# Designing a minibinder for a Roseobacteraceae ester cyclase

The target is an ester cyclase from Roseobacteraceae, possibly a single domain of it.

Target sequence: MAHGEAQIGPEGYLADYHRWRAAFPDGQVKVVNVITGGDGPDGWAVVEFLNRGTQTGPLHSTLGEFPRSGRRMEVRYCSVMRVQDGKVVEGRDYFDSASIARQLGLVD

Starting binder sequence: FPRWLRLIAFSSFVAKRKDKNDKSNSKLLKLAKKHLDSFEELDEEKDEIDEEELEKRTDELIKEMFEVFMPQ

This is the structural model for those sequences.
Amino acid sequence: MAHGEAQIGPEGYLADYHRWRAAFPDGQVKVVNVITGGDGPDGWAVVEFLNRGTQTGPLHSTLGEFPRSGRRMEVRYCSVMRVQDGKVVEGRDYFDSASIARQLGLVD
Amino acid sequence: FPRWLRLIAFSSFVAKRKDKNDKSNSKLLKLAKKHLDSFEELDEEKDEIDEEELEKRTDELIKEMFEVFMPQ
């Protein structure tokens, strides 16, 4: 889907993390911007990341499985989250998946 | 693909708003911040970081952040 999936629990988040680490063992994330709105613990948070790494492991994705490419990836991510009672009750991630695929040689 | 990044993102947000008031989250936020900050300080701290211990702690960190930040 173009927006995020329904929440899948902590095991799903762990699986996402391990898939990322398997594909990009040198993977790094830098927070480049944090924007908040609303009062106190309720409101919205927008966080921009710079995500980079070298695909030295296999990539397991919804598009398929791709052997290591040895290519470097660098892409900006943006997460938009709604906060209620100190919890993230909604979230969406925006990123250029076509750019990722092109950088890693998955579609070209 | 990067859904676990929401947990890291939210911990950054919490650190900006609550760093002095929430002692129960202080240790968790320090660990989450280490992941975020290590990107900028990688060459200097990476030689001293116990990668095996960090990998062991990462599963616990993600579960802890999920329980603290996400609705049950």
């Amino acid at each position: 889907m173009a927006h995020g999936e329904a929440q899948i629990g902590p095991e799903g988040y762990l699986a996402d993390y391990h898939r990322w680490r398997a594909a990009f063992p040198d993977g790094q994330v830098k927070v480049v911007n944090v924007i908040t709105g609303g009062d106190g613990p309720d409101g919205w948070a927008v966080v921009e990341f710079l995500n980079r790494g070298t695909q030295t492991g296999p990539l397991h994705s919804t598009l398929g499985e791709f052997p290591r490419s040895g290519r470097r990836m660098e892409v900006r991510y943006c997460s938009v989250m709604r906060v209620q009672d100190g919890k993230v009750v909604e979230g969406r991630d925006y990123f250029d998946s076509a750019s990722i695929a092109r950088q890693l040689g998955l579609v070209d | 693909f990067p859904r676990w990044l929401r947990l890291i993102a939210f911990s950054s947000f919490v650190a900006k708003r609550k760093d002095k008031n929430d002692k129960s989250n202080s240790k968790l936020l320090k660990l989450a911040k280490k992941h975020l900050d290590s990107f900028e300080e990688l060459d200097e701290e990476k030689d001293e970081i116990d990668e095996e211990e960090l990998e062991k702690r990462t599963d616990e960190l993600i579960k802890e952040m999920f329980e603290v930040f996400m609705p049950q």

All structures and outcomes here are computational predictions, not measurements.

## Thr58Met

Problem: Thr58, in the binder's third helix, rests against target Tyr17. Does Thr58Met help predicted binding, hinder it, or neither?

Solution: It helps, and this design becomes the current lead. Methionine touches the same tyrosine. Its longer, flexible, nonpolar side chain probably covers the ring better than threonine does.

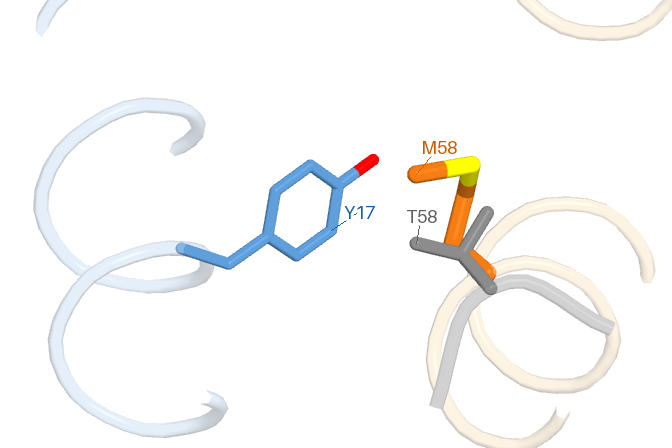
Thr58Met beside target Tyr17, with the old side chain gray, the new one orange and target residues blue. Dashes in these pictures mark polar contacts in a single prediction; the text follows the consensus of the predictions, so the two can differ.

## Phe10Ser/Met58Val/Asp59Tyr

Problem: Phe10, in the binder's first helix, lies against target Val83, Gly86 and Val88. Binder Met58 touches target Tyr17, while binder Asp59 touches target Leu14 and hydrogen-bonds to target His18. Is the triple variant predicted to bind more weakly than the current lead, or more strongly?

Solution: Much more weakly, so it is dropped. No reliable bound arrangement emerges. Removing a ring from a hydrophobic patch is a plausible cause, but the substitutions cannot be judged separately.

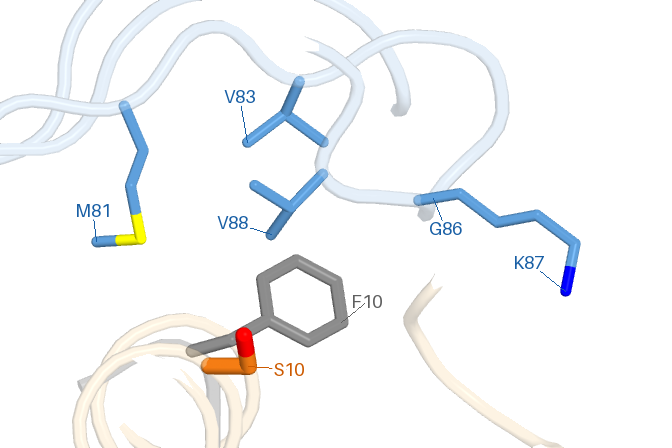
Phe10Ser with target Met81, Val83, Gly86, Lys87 and Val88.

## Phe69Lys

Problem: Phe69, in the binder's third helix, makes a backbone-to-backbone hydrogen bond with target Val88. Does Phe69Lys deserve priority for synthesis?

Solution: No; predicted binding falls, and Phe69 stays. The binder's placement becomes uncertain. Lysine has the same backbone atoms, so the ring may matter indirectly, by holding this segment in position.

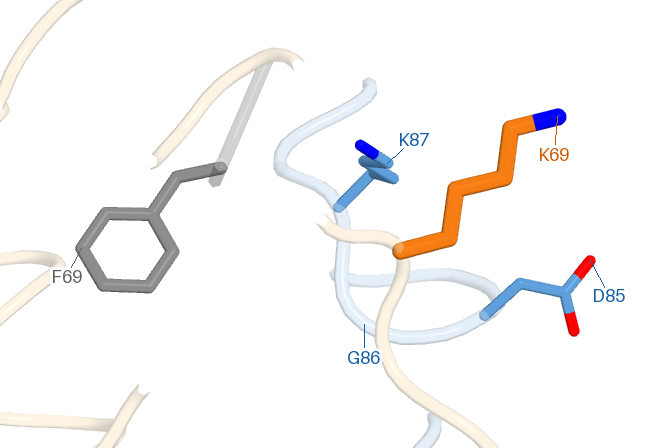
Phe69Lys, overlaid on the earlier pose, with target Asp85, Gly86 and Lys87.

## Pro2His/Phe13Ile/Glu67Trp

Problem: Pro2, in the binder's opening loop, touches target Tyr77. Phe13, in its first helix, covers target Thr36, Ala45 and Val83, and Glu67, in its third, grazes target Lys87. Are these substitutions worth making?

Solution: Probably not; a large fall in binding is predicted, and they are discarded. The complex cannot be modelled with confidence. Isoleucine may cover less of the target's strands than phenylalanine, though either other change could be responsible.

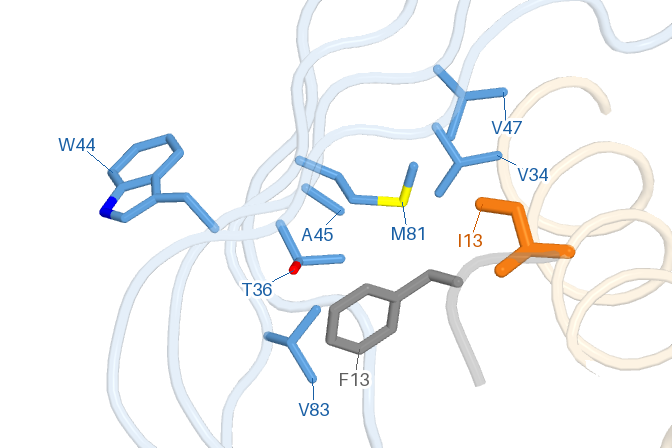
Phe13Ile, overlaid on the earlier pose, with target Val34, Thr36, Ala45, Val47 and Val83.

## Glu67Asp

Problem: Binder Glu67 only brushes target Lys87. Which way does predicted affinity move with Glu67Asp?

Solution: It stays about level, and Glu67 is retained. Aspartate keeps both the charge and the marginal contact, so shortening this peripheral side chain probably changes little.

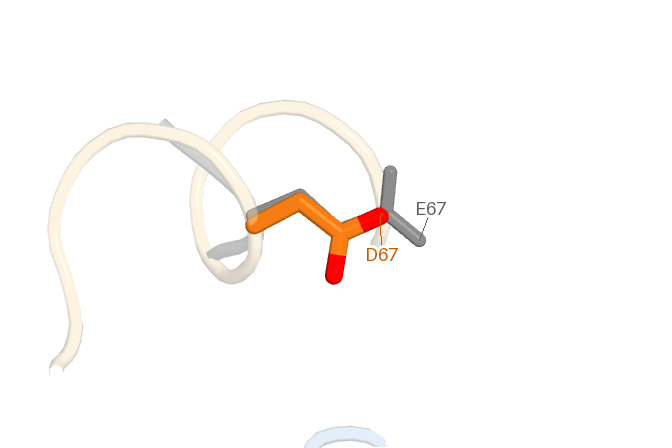
Glu67Asp, with no target residue near enough to be drawn.

## Phe69Tyr

Problem: Binder Phe69 pairs its backbone with that of target Val88. What is the verdict on Phe69Tyr: help, hindrance or neither?

Solution: A large help to predicted binding, making this the current lead. The backbone bond persists, and binder Arg17 gains a hydrogen bond to the backbone of target Pro41. Tyrosine preserves the ring that lysine lacks, but its hydroxyl has no evident target partner, so the contacts leave the size of the gain unexplained.

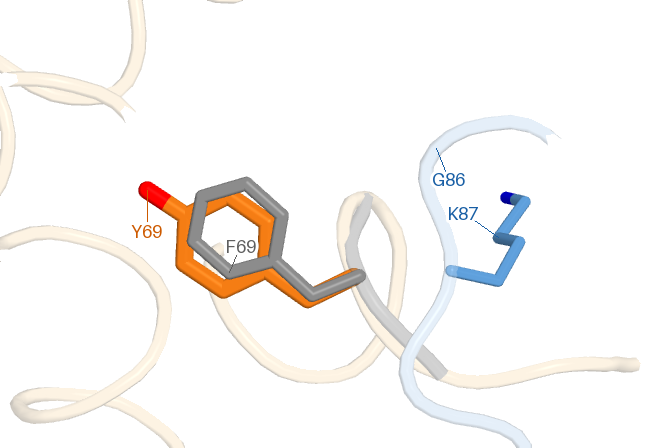
Phe69Tyr with target Gly86 and Lys87.

## Lys16His

Problem: Lys16, at the end of the binder's first helix, leans on target Val34 and hydrogen-bonds to its backbone. Would Lys16His bind more weakly or more strongly in the model?

Solution: More weakly, so Lys16 stays. Histidine still touches the valine but loses the hydrogen bond, perhaps for lack of reach. Binder Arg6 also shifts, meeting target Met81 while losing its bond to the target's Gly91 backbone and its packing against target Asp93.

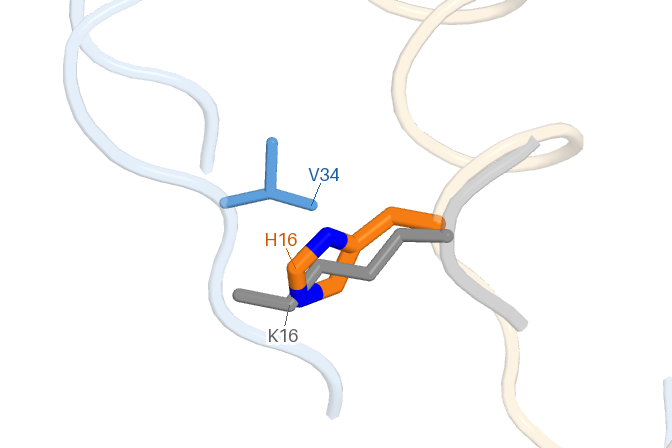
Lys16His beside target Val34.

## Asp59Glu

Problem: Asp59, in the binder's third helix, touches target Leu14 and hydrogen-bonds to target His18. Should Asp59Glu be prioritized?

Solution: No; predicted binding declines, and Asp59 stays. Glutamate keeps both interactions and adds packing against the histidine. Elsewhere, some contacts form, but binder Trp4 leaves target Val29, and binder Arg6 and Arg17 lose bonds to the backbones of target Gly91 and Pro41. The cost may lie in this wider readjustment, since the local contacts do not explain it.

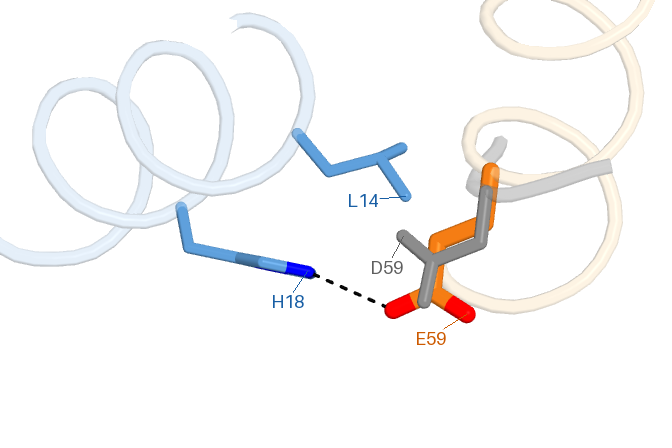
Asp59Glu with target Leu14 and His18.

## Arg3His

Problem: Arg3, at the start of the binder's first helix, touches target Ile8 and Tyr13 and forms a salt bridge with target Asp16, but sits near the like-charged target Arg19. Is Arg3His worth it?

Solution: Probably not; binding is predicted to fall, so Arg3 remains. Histidine preserves the packing but offers the aspartate only a hydrogen bond, and binder Arg17 lets go of target Pro41. The salt bridge seems to be worth more than relief from the nearby repulsion.

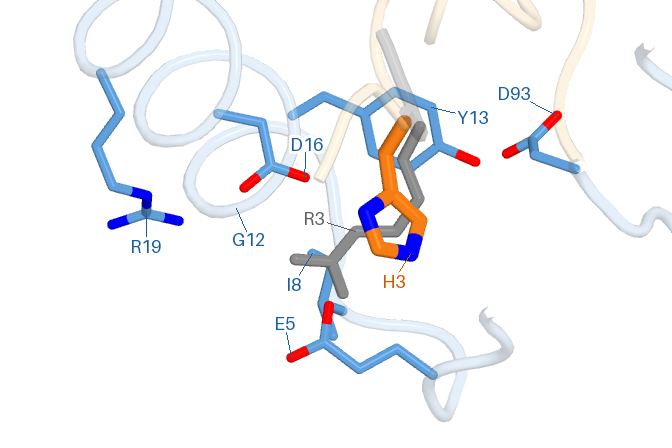
Arg3His with target Ile8, Tyr13, Asp16 and Arg19.

## Asp43Gln

Problem: Asp43, in the binder's second helix, rests on target Gln28. In which direction does Asp43Gln move predicted affinity?

Solution: Essentially nowhere, and Asp43 is kept. Glutamine hydrogen-bonds through its backbone to target Gln28 and also bonds to the backbone of target Val29, while binder Trp4 loses contact with that valine. Exposed hydrogen bonds compete with water, which may be why adding them achieves so little.

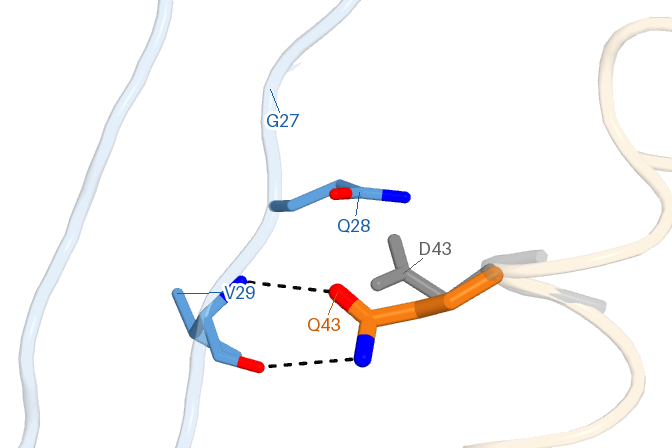
Asp43Gln with target Gly27, Gln28 and Val29.

## Pro2Met/Lys46Gln/Phe66Tyr

Problem: Binder Pro2 touches target Tyr77 and Asp93. Lys46, in the binder's second helix, touches target Asp26 and bonds to the backbone of target Gly27, close to the positive target Arg21. Phe66, in its third helix, lies against target Gly9, Pro10 and Tyr13. Does this trio help, hinder or do neither?

Solution: It greatly hinders predicted binding and is set aside. No dependable pose is found. A hydroxyl at binder position 66 might crowd a snug nonpolar contact, but this design cannot single out a cause.

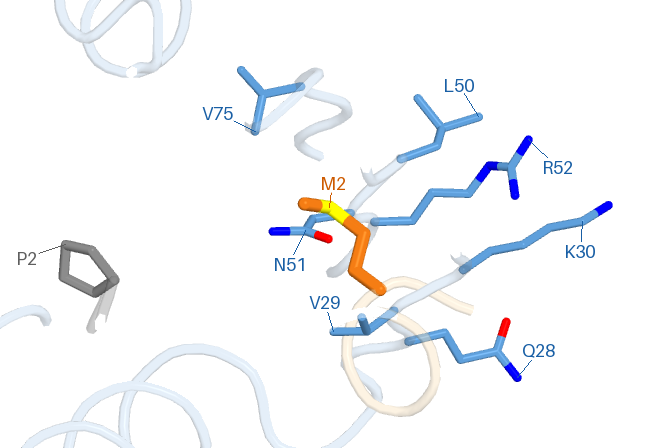
Pro2Met, overlaid on the earlier pose, with target Gln28, Val29, Lys30 and Asn51.

## Tyr69Glu

Problem: Binder Tyr69 holds the backbone hydrogen bond to target Val88. Is Tyr69Glu expected to bind more weakly or more strongly than the current lead?

Solution: Far more weakly, so Tyr69 stays. Glutamate makes no lasting target contact. Binder Arg6, Ala9 and Pro71 also lose their packing against target Asp93, Met81 and Val89, respectively. Both charges are now disfavored here, suggesting that the aromatic ring helps seat the binder against these strands.

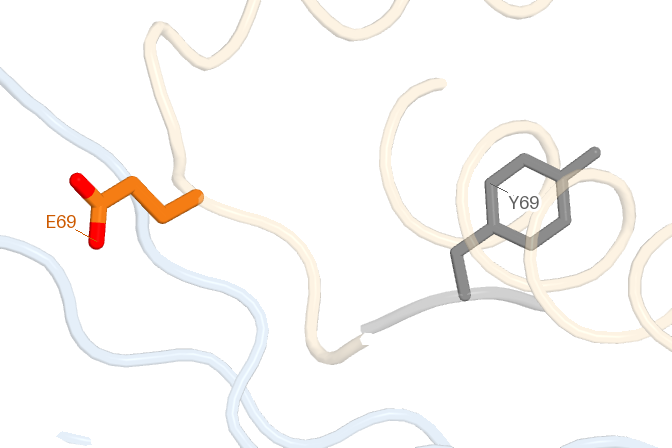
Tyr69Glu, with the earlier binder overlaid on the new pose and no target residue near enough to be drawn.

## Asp43His/Glu51Tyr/Tyr69Trp

Problem: Binder Asp43 touches target Gln28, Glu51 in the binder's third helix forms a salt bridge with target Arg21, and binder Tyr69 bonds to the backbone of target Val88. Does this combination merit priority?

Solution: No; predicted binding drops sharply, and the current lead stands. His43 only skims the target, Tyr51 trades the salt bridge for contact with target Pro25 and Asp26, and Trp69 keeps the backbone bond. Binder Ser12 and Arg17 part from target Val31 and Pro41. The larger side chains may unsettle the fit, but none can be blamed individually.

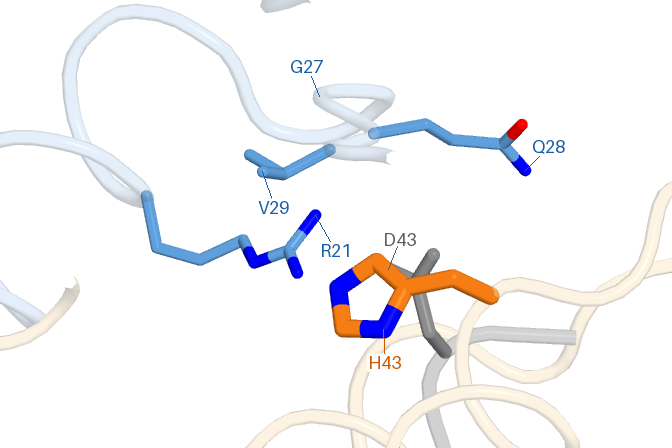
Asp43His with target Arg21, Gly27, Gln28 and Val29.

## Glu51Asp

Problem: Binder Glu51 pairs with the opposite charge of target Arg21. Is Glu51Asp worthwhile?

Solution: Not for binding; little change is predicted, and Glu51 remains. The shorter aspartate has no consistent target partner. Binder Lys46 now rests against target Arg21, and binder Lys16 loses its bond to target Val34. The salt bridge appears dispensable, so its loss alone is unlikely to explain the previous design.

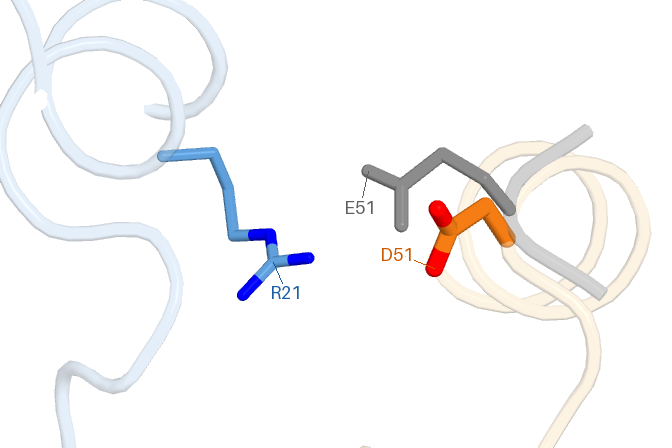
Glu51Asp near target Arg21.

## Phe1Met/Arg17Lys/Lys46Gln

Problem: Binder Phe1 grazes target Asp16, and Arg17, in a binder loop, bonds to the backbone of target Pro41. Binder Lys46 contacts target Asp26 and Gly27 beside target Arg21. Which way does predicted affinity move with these substitutions?

Solution: Upward, and all three enter the current lead. Met1 remains marginal, and Lys17 bonds to the backbones of target Gly38 and Gly40. Gln46 keeps the loop contacts and replaces repulsion from target Arg21 with a hydrogen bond. That is an appealing explanation, although it is not tested alone. Binder Trp4 also gains contact with target Tyr13, and binder Asp43 a backbone bond to target Gln28.

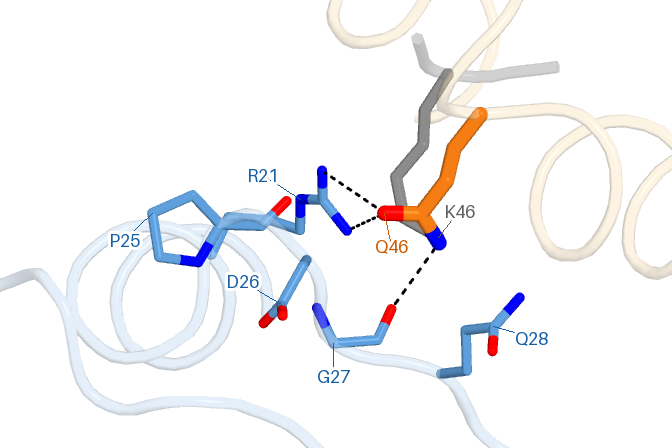
Lys46Gln with target Arg21, Pro25, Asp26, Gly27 and Gln28.

## Pro2Met/Phe13Tyr

Problem: Binder Pro2 touches target Tyr77, and binder Phe13 covers target Thr36, Ala45 and Val83. Is Pro2Met/Phe13Tyr a help, a hindrance or neither?

Solution: A help to predicted binding, and the pair joins the current lead. Tyr13 preserves the ring's contacts. Met2 reaches target Trp20 as well as Tyr77, and binder Met1 settles against target Arg19, Trp20 and Phe24. This added nonpolar packing may outweigh contacts lost by binder Arg3, Trp4 and Arg6, though credit belongs to the pair. With Met2 and Gln46 both accommodated, suspicion in their earlier trio shifts toward Phe66Tyr, without proof.

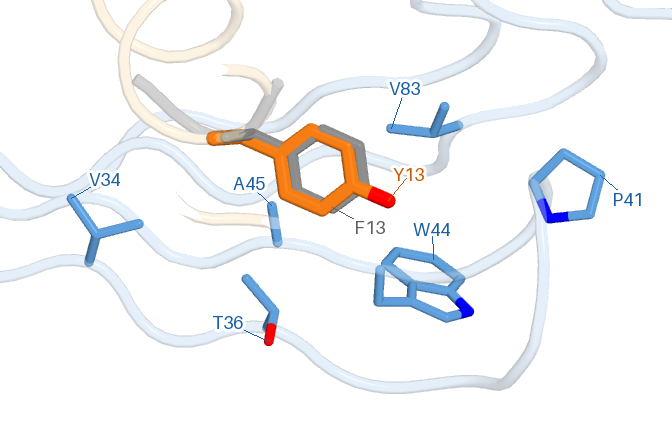
Phe13Tyr with target Val34, Thr36, Pro41, Ala45 and Val83.

## Asp59Glu with Met1, Met2, Tyr13, Lys17 and Gln46

Problem: Binder Asp59 still touches target Leu14 and bonds to target His18. In this background, is Asp59Glu predicted to bind more weakly or more strongly?

Solution: Probably neither; the designs are roughly equal, and Asp59 is kept. Glutamate again adds packing against the histidine, and binder Arg3 regains target Tyr13. The earlier losses elsewhere do not recur, suggesting that the penalty depends on the surrounding sequence.

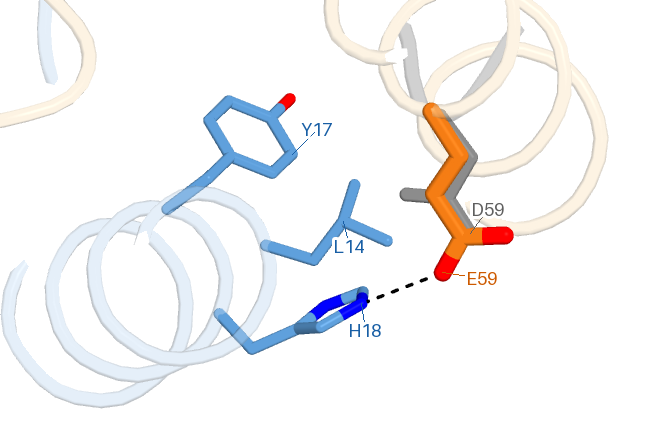
Asp59Glu with target Leu14, Tyr17 and His18.

## What the target wants from a binder

The best design carries Phe1Met/Pro2Met/Phe13Tyr/Arg17Lys/Lys46Gln/Thr58Met/Phe69Tyr. It has a confidently modelled interface and is predicted to bind far better than the starting binder.

Final binder sequence: MMRWLRLIAFSSYVAKKKDKNDKSNSKLLKLAKKHLDSFEELDEEQDEIDEEELEKRMDELIKEMFEVYMPQ

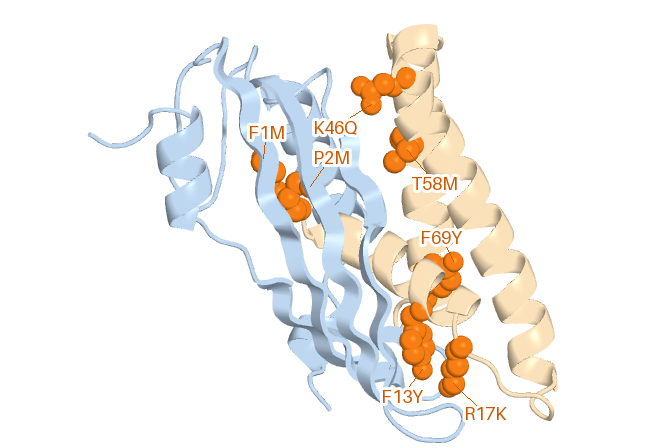
The final complex, with the target pale blue, the binder pale orange and side chains that differ from the start as orange spheres.

The predictions favor a largely hydrophobic first helix. Binder Trp4 lies against target Tyr13, Tyr17 and Trp20, while binder Leu5, Ala9, Phe10 and Tyr13 cover strands bearing target Phe49, Met81, Val83 and Val88. Designs that remove the ring at binder position 10 or 13 fare badly, though always alongside other changes. Methionines at binder positions 1 and 2 extend the packing around target Trp20.

In the third helix, the predictions favor methionine at 58 against target Tyr17, with binder Ile62 and Phe66 continuing the nonpolar face. The clearest preference is at binder position 69, whose backbone pairs with target Val88: tyrosine does best, phenylalanine is workable, and lysine and glutamate are to be avoided.

Among polar binder residues, the models favor Arg3 for target Asp16 and Lys16 for the target's Val34 backbone, with histidine a poorer choice at both. Glutamate offers no advantage over Asp59 beside target His18. Neutral Gln46 appears to suit target Arg21, with the evidence coming only from combined substitutions. Modest changes at binder positions 43, 51 and 67 leave predicted binding about the same, so an extra contact at the rim is not enough reason to choose a design.